# Reading a minibinder interface on a COQ10 START domain

The target is a coenzyme Q-binding protein COQ10 START domain-containing protein from flowering plants (Mesangiospermae), possibly a single domain of it.

Target sequence: MFQCSVKREMDVPASVAYKCYSDREAIPRWMPFISTVKILEDKPDLSRWSLKYKAFGRDIEFSWLAKNMQPIPNQKIHWRSMEGLPNRGAVRFFPKDPSSCTVELTVSYEVPQILTPVASALQPFLESLLQRGLERFATFVKSYV

Starting minibinder, 63 residues: LPLSDEEIAGMFVGLNSAYYEYRRFRATNGSGDAIREIVELLLRFFAPALDDDEAEEIRRRLA

Predicted starting complex, target first:
């Protein structure tokens, strides 16, 4: 299993950061490589995620289905893929003082042994991607009412 | 490394695509050529992150 974990201090209370991150359809605001997140009308724990990537000189879209598991209010939001490569994510919120918190984002995935070298090569790039996402979230969350 | 978010996302899509090819290989009780196809698919998606020496090493490790 491969795991990327990044963290950043936020200048808002943990409850505010949790509430902001709970709006799944807003995720593209801090992770702009995600084009859309669409919650399924009849299954609100399921959402369709679309991302943009570059291949062959073109912008192309890729999508997958994800399921959110029961959150721990103000402490943890977590999800897993329902399609493609098995992967999971969690964001955790740790109070620091009444006006600040630490946010930790963890993404993990499992690969068949034959793909281990590629997954190892990807890991530091994925960490930098997630770290930049948390940096954007730190700015975005300050504007969240 | 100065890779864009979209380039890194492409690497993760490449890993996903390789996973689907691996599963097709397993479902067909596959030939050795499917492994070569997996390696070449991955190297196309990882080309922005790799120089020629790194790409050759991955081919060697996966072959």
């Amino acid at each position: 299993m491969f795991q990327c974990s990044v963290k950043r201090e936020m200048d808002v209370p943990a409850s505010v950061a949790y509430k902001c991150y709970s709006d799944r359809e807003a995720i593209p605001r801090w992770m702009p490589f995600i084009s859309t997140v669409k919650i399924l009308e009849d299954k609100p724990d399921l959402s369709r995620w679309s991302l943009k990537y570059k291949a062959f000189g073109r912008d192309i879209e890729f999508s997958w289905l994800a399921k959110n598991m029961q959150p721990i209010p103000n402490q943890k939001i977590h999800w897993r893929s329902m399609e493609g490569l098995p992967n999971r994510g969690a964001v955790r919120f740790f109070p620091k003082d009444p006006s600040s918190c630490t946010v930790e984002l963890t993404v993990s995935y499992e690969v068949p042994q034959i793909l281990t070298p590629v997954a190892s090569a990807l890991q530091p790039f994925l960490e930098s991607l997630l770290q930049r996402g948390l940096e954007r979230f730190a700015t975005f969350v300050k504007s969240y009412v | 490394l100065p890779l864009s978010d979209e380039e890194i996302a492409g690497m993760f899509v490449g890993l996903n695509s390789a996973y689907y090819e691996y599963r097709r290989f397993r479902a067909t009780n596959g030939s050795g050529d499917a492994i070569r196809e997996i390696v070449e698919l991955l190297l196309r998606f990882f080309a922005p992150a790799l120089d020629d020496d790194e790409a050759e090493e991955i081919r060697r490790r996966l072959a």

The site is largely hydrophobic. It includes a helical stretch of the target running from I114 through L122 and F125 to R132, strand residues L51, Y53 and F62, and loop residues F33 and G84 to P86. The binder has three helices, and the first supplies most of the contacts.

All structures here are computed, and every effect on binding is a prediction that no experiment has tested. Each mutant is built on the reference, the best design so far, and compared with it.

## Mutant 1: I35L and I38G

In binder helix 2, I35 rests against target I114, and I38 grazes target L115. The mutant comes out behind in the prediction and is dropped. Its placement is uncertain, leaving the new contacts unknown, but a flexible glycine may destabilize the helix.

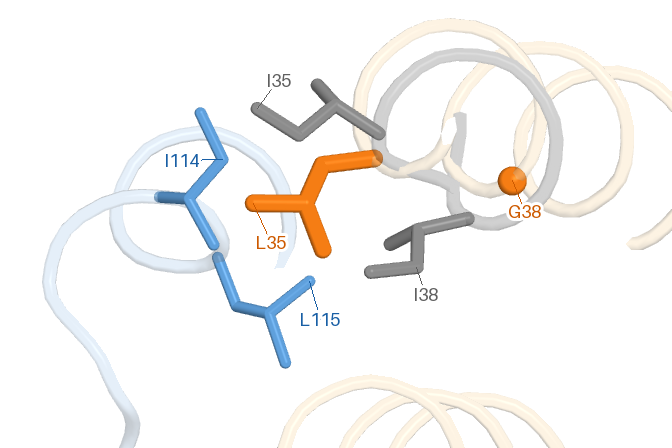
I35L and I38G near target I114 and L115, with old side chains gray, new ones orange and target residues blue. Dashes in these pictures mark polar contacts in a single prediction; a bond that most other predictions lack is treated as absent in the text.

## Mutant 2: A9Q and V13L

On helix 1, A9 meets target F33, while V13 sits against target L51, Y53 and F62. The pair is computed to be unfavorable, and the reference stands. No reliable binding geometry emerges. This hydrophobic patch may dislike a polar glutamine, or leucine may fit it poorly.

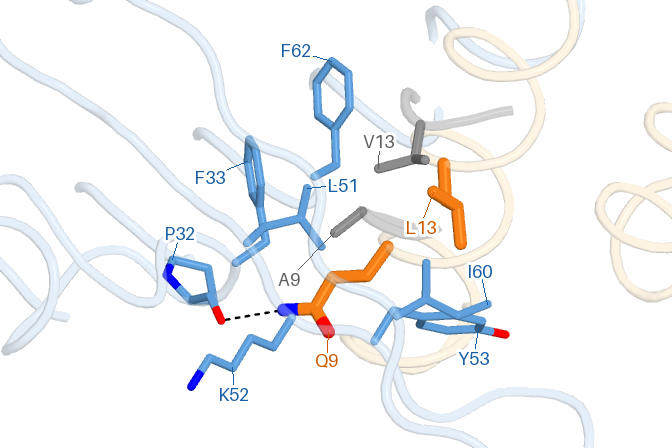
A9Q and V13L with target F33, L51, Y53 and F62.

## Mutant 3: L3V and I8F

Binder loop residue L3 touches target F125 and makes a backbone hydrogen bond to target R132. I8, in helix 1, lies against target F125 and L129. The mutant is inferior by the score and is discarded. It cannot be placed with confidence; perhaps phenylalanine is too bulky here.

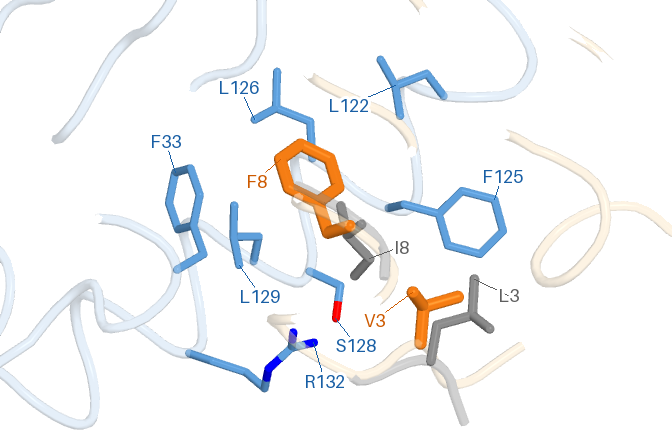
L3V and I8F beside target F125, L129 and R132.

## Mutant 4: I8L and F46T

Binder I8 contacts target F125 and L129, and F46, in helix 2, covers target V118 and L122. The prediction puts this mutant behind, so neither swap is kept. Its contacts are unresolved, though small, polar threonine plausibly gives up much of the ring's hydrophobic coverage.

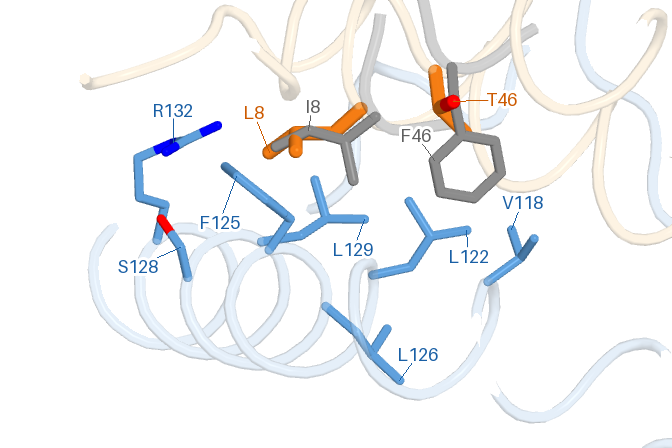
I8L and F46T along target V118, L122, F125 and L129.

## Mutant 5: M11I and Y20H

In helix 1, M11 leans on target L122 and F125, and Y20 hydrogen-bonds to the backbone of target G84. Together the swaps are computed to be strongly unfavorable and are rejected. There is no dependable model of the complex. Branched isoleucine may lack methionine's reach, or histidine may miss the hydrogen bond.

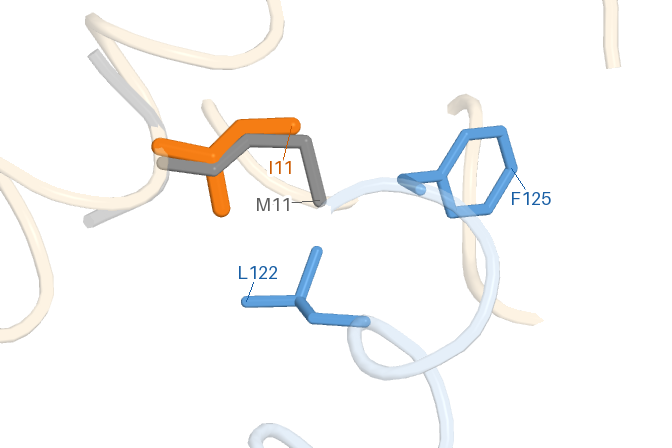
M11I next to target L122 and F125.

## Mutant 6: P2H and F12M

P2, in the binder's opening loop, has no steady partner, and F12, in helix 1, contacts target L122. This mutant comes out ahead in the prediction and becomes the reference. H2 brushes target R132, while M12 keeps the L122 contact. Flexible methionine may settle in more easily than a rigid ring, but neither swap is tested alone.

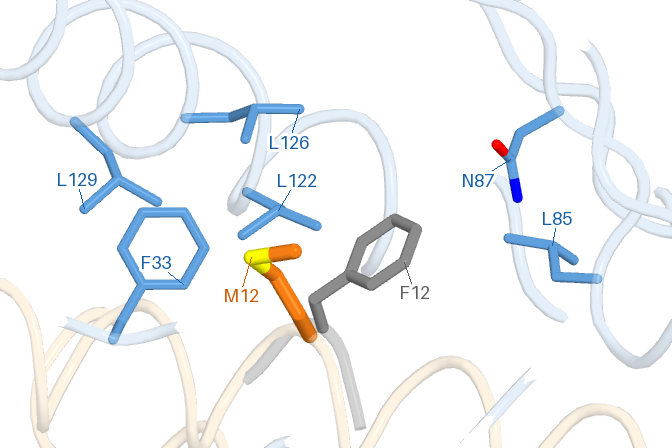
F12M among target F33, L85, L122 and L126.

## Mutant 7: A9I and G10A

These are neighbors in helix 1, where A9 touches target F33 and G10 just reaches target Y53. By the score, the mutant is inferior and is set aside. I9 adds target L51, Y53 and L129, and A10 meets target Y53 and F56, with a backbone hydrogen bond to Y53. Losses elsewhere may outweigh this: binder L3 loses its hydrogen bond, M11 leaves target F125, and L15 leaves target V111.

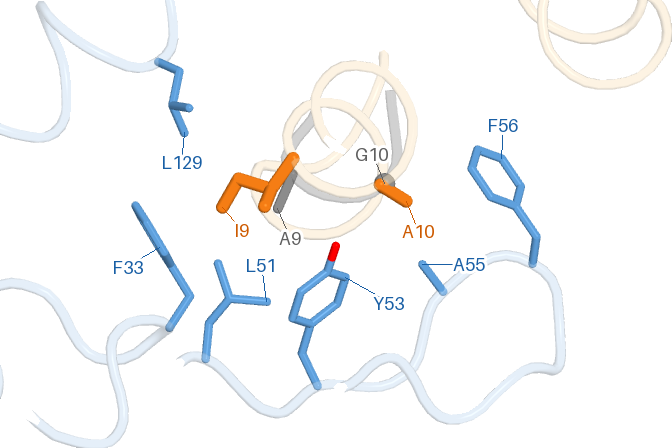
A9I and G10A facing target F33, L51, Y53 and F56.

## Mutant 8: A18D and R61S

A18 in helix 1 sits on target L115, and R61 in helix 3 skims target Q113 and P117. The mutant falls far behind in the prediction and is dropped. Its position on the target is unclear. A likely cost is pressing charged aspartate against a leucine.

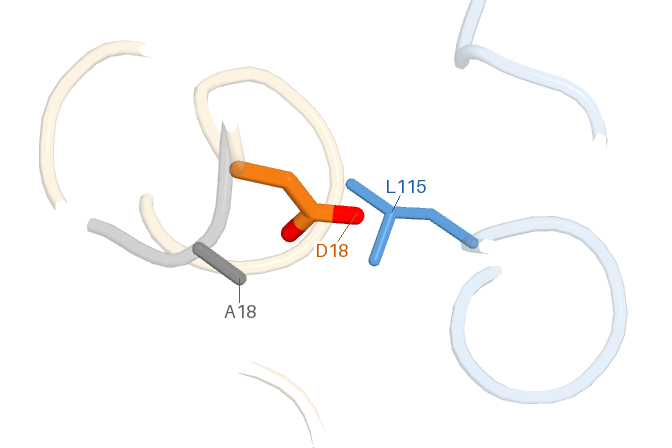
A18D by target L115, with the mutant overlaid on the reference pose.

## Mutant 9: A9I and R61Y

Binder A9 contacts target F33, while R61 lightly touches target Q113 and P117. The result is about level by the score, so the reference stays. I9 reaches target F33, L51 and Y53, and Y61 lies on target I114. These gains may be offset, since binder L3 loses its hydrogen bond and F45 leaves target Y53.

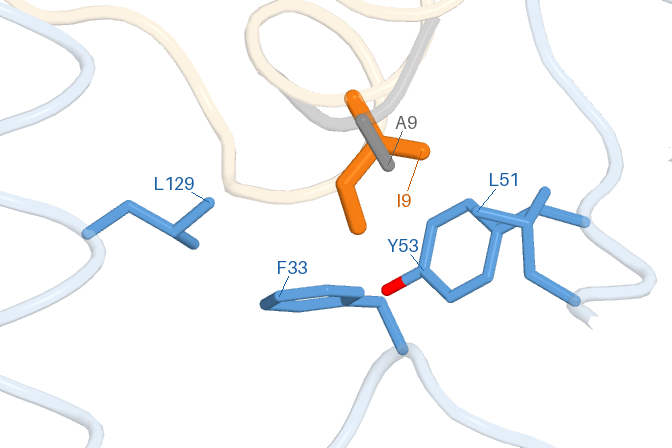
A9I with target F33, L51, Y53 and L129.

## Mutant 10: I8L and F46L

Binder I8 rests on target F125 and L129, and F46 on target V118 and L122. The mutant is far inferior by the score and is not kept. No trustworthy arrangement is found. Hydrophobicity alone seems insufficient, but I8L accompanies both F46T and F46L, so the cost cannot be assigned to one position.

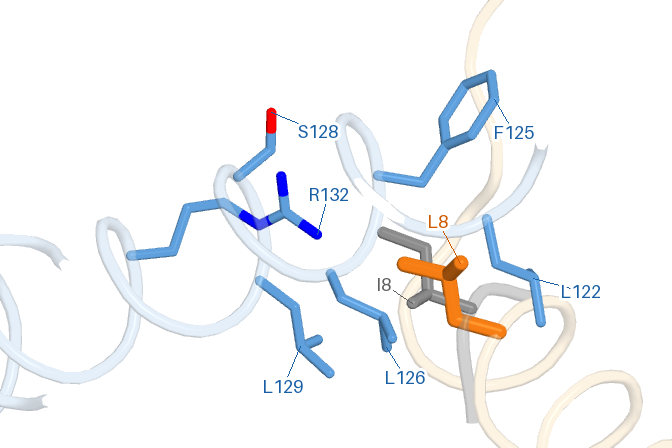
I8L near target F125, L126 and L129.

## Mutant 11: I38V and L42D

Within helix 2, I38 grazes target L115, and L42 nestles against target L115 and V118. This pair is computed to be highly unfavorable, leaving the reference unchanged. The new contacts cannot be read reliably. Aspartate is the likelier culprit, because burying a charge among nonpolar residues strips away its water without compensation.

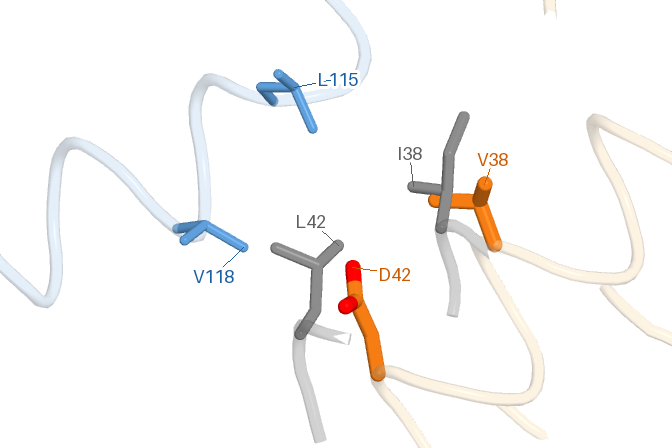
I38V and L42D by target L115 and V118, overlaid on the reference pose.

## Mutant 12: D5Y and F45W

D5 in helix 1 touches target L129 and forms salt bridges with target R132 and R136. F45 in helix 2 meets target Y53. The prediction places the mutant far behind, and it is discarded. Its binding mode is uncertain. Tyrosine cannot form the salt bridges, and tryptophan's bulk may add to the cost.

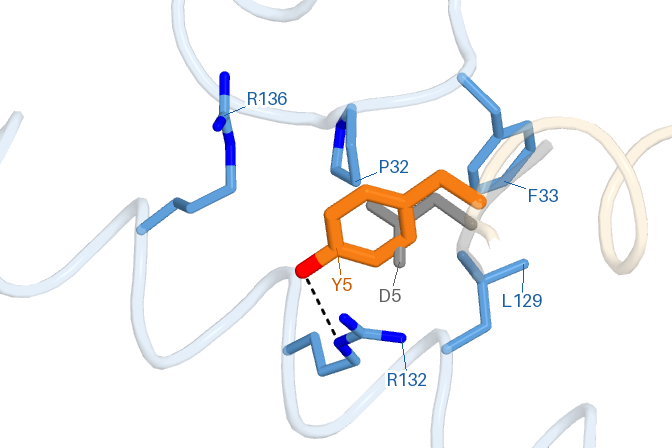
D5Y beside target L129, R132 and R136.

## Mutant 13: L15F and F46Y

L15 in helix 1 fits among target L85, V111 and L115, while F46 covers target V118 and L122. The swaps are computed to be very unfavorable and are rejected. With no credible complex to inspect, crowding by the new ring and burial of tyrosine's hydroxyl remain only possibilities.

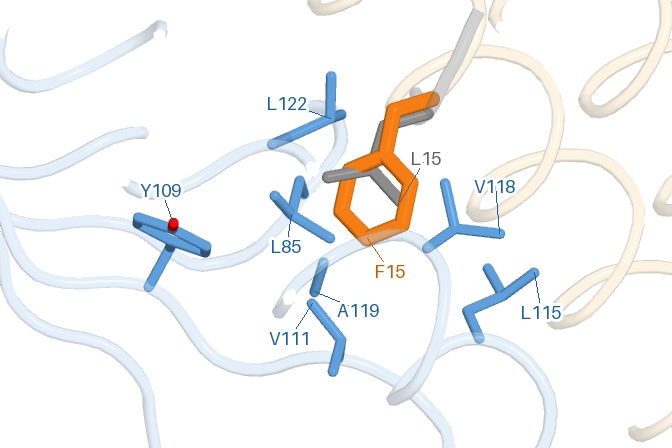
L15F among target L85, V111, L115 and L122.

## Mutant 14: L15K and L42I

Both binder leucines touch target L115; L15 also meets target L85 and V111, and L42 meets target V118. This mutant comes out far behind in the prediction, so the leucines stay. It finds no well-defined position. Lysine's charge probably suits the hydrophobic pocket poorly, though L42I may contribute.

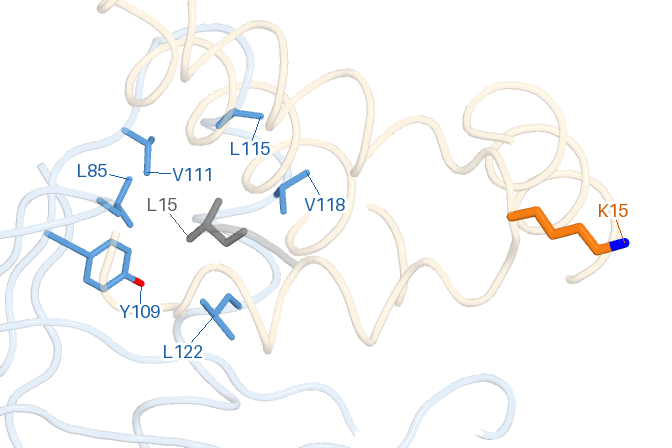
L15K near target L85, V111 and L115, overlaid on the reference pose.

## Mutant 15: M12L and Y22S

On helix 1, M12 contacts target L122, and Y22 lies across target P112 and I114. The mutant is inferior by the score and is dropped. L12 keeps target L122 and adds L126, but S22 hardly reaches the tyrosine's former partners. Losing the ring's broad surface is the more apparent explanation.

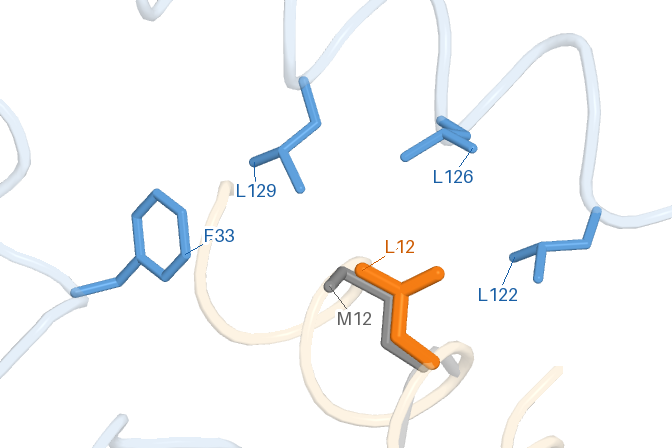
M12L with target F33, L122, L126 and L129.

## Mutant 16: E54Q and R61Y

In helix 3, E54 has no lasting contact, and R61 skims target Q113 and P117. The mutant comes out far ahead in the prediction, and both swaps enter the reference.

Q54 now lies against target P117 and A121, and Y61 against target I114. Binder L15, I35 and L50 gain target L122, I114 and V118, respectively, although L3 loses its hydrogen bond, M11 leaves target F125, and F45 leaves target Y53. Removing the charges may let helix 3 settle onto this nonpolar surface. R61Y gives no net gain alongside A9I, so E54Q or the combination may be what matters.

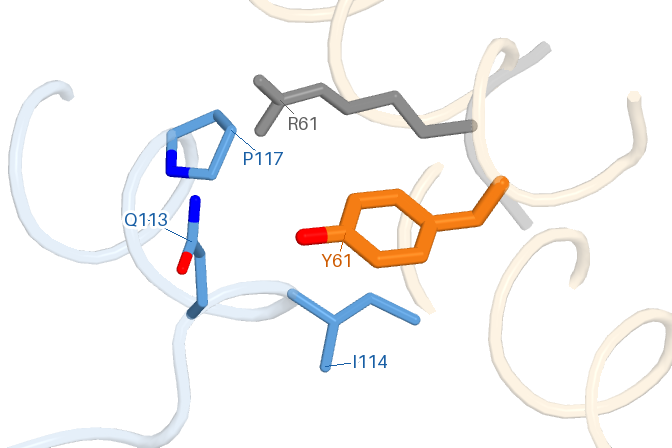
R61Y beside target Q113, I114 and P117.

## Mutant 17: L3D and M11G

Binder L3 now contacts target F125, and M11 contacts target L122. The pair is computed to be unfavorable and is not carried forward. D3 makes a backbone hydrogen bond to target R132, and binder Y61 gains one to the backbone of target I114. However, D3 leaves target F125 and G11 scarcely reaches target L122, so lost hydrophobic contact may outweigh the new bonds.

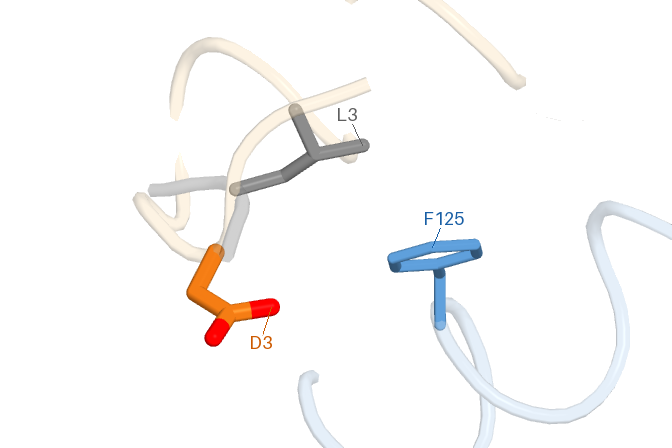
L3D next to target F125.

## Mutant 18: A9I and A49V

Binder A9 touches target F33 and L51, while A49 in helix 2 brushes target A121, L122 and F125. Superior by the score, this mutant becomes the reference.

V49 sits firmly against the residues that alanine only brushes, and I9 adds target Y53 and L129. Binder E6 gains target Y53 and K54, including a hydrogen bond to the K54 backbone, while I35 leaves target I114. The larger side chains probably fill gaps. Yet A9I also appears in a losing and a level mutant, so it cannot take the credit alone.

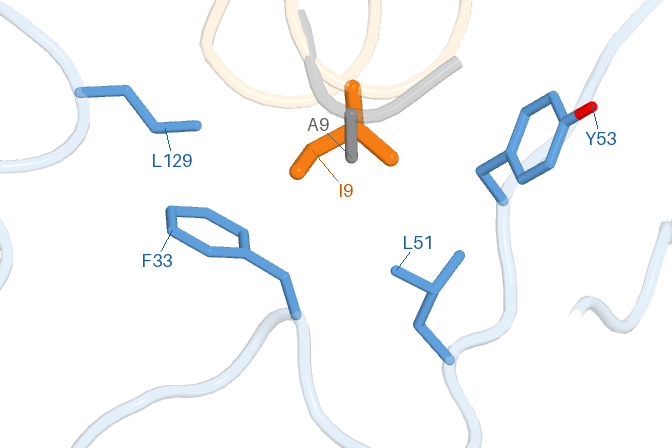
A9I facing target F33, L51, Y53 and L129.

## Mutant 19: G10A and Y20L

In helix 1, G10 grazes target Y53, and Y20 rests on target G84 and hydrogen-bonds to its backbone. The pair is computed to be roughly neutral, and the reference is retained. A10 makes fuller contact with target Y53, while L20 loses the bond and most of the G84 contact. The effects may cancel, or both may be small.

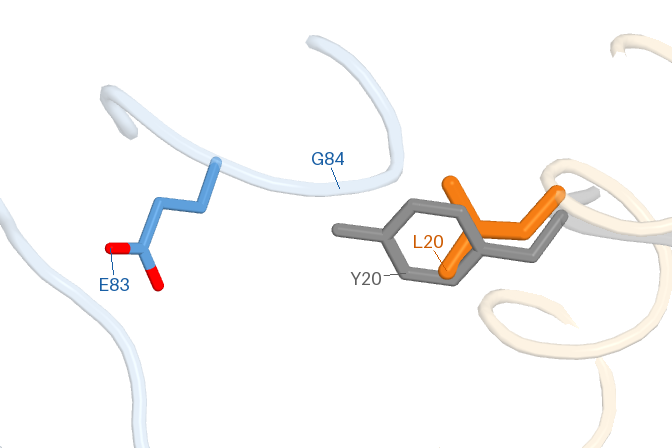
Y20L near target E83 and G84.

## The final design

The best design is mutant 18, which carries P2H, A9I, F12M, A49V, E54Q and R61Y. It comes out far ahead of the start in the prediction, and its interface is modeled with confidence.

Final sequence: LHLSDEEIIGMMVGLNSAYYEYRRFRATNGSGDAIREIVELLLRFFAPVLDDDQAEEIRRYLA

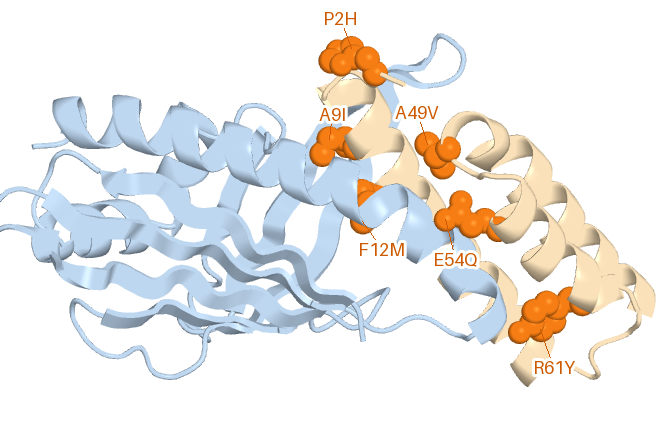
The final complex, with the target pale blue, the binder pale orange and side chains that differ from the start as orange spheres.

## What this target wants from a binder

The predictions favor a close-fitting hydrophobic face, although the paired swaps make each position's preference an inference. Binder I8, M11, M12, L15 and A18 in helix 1, with L42, F46 and V49 in helix 2, cover the target's helical stretch from I114 to L129. Branched aliphatic residues at binder positions 9 and 13 meet the patch formed by target F33, L51, Y53 and F62.

Around this core, the favored design keeps an acid at position 5 for target R132. Binder N16 and Y20 hydrogen-bond to the backbone of target L85 and G84, respectively, though Y20 appears replaceable alongside G10A. Binder Y19 and Y22 spread their rings around target P112. On helix 3, uncharged Q54 and aromatic Y61 are favored together against target I114, P117 and A121.

The predictions argue against charges at binder positions 15, 18 and 42, and against very small side chains at 11, 22 and 38. Even conservative swaps at 8 and 46 deserve caution, since every mutant that alters either comes out behind.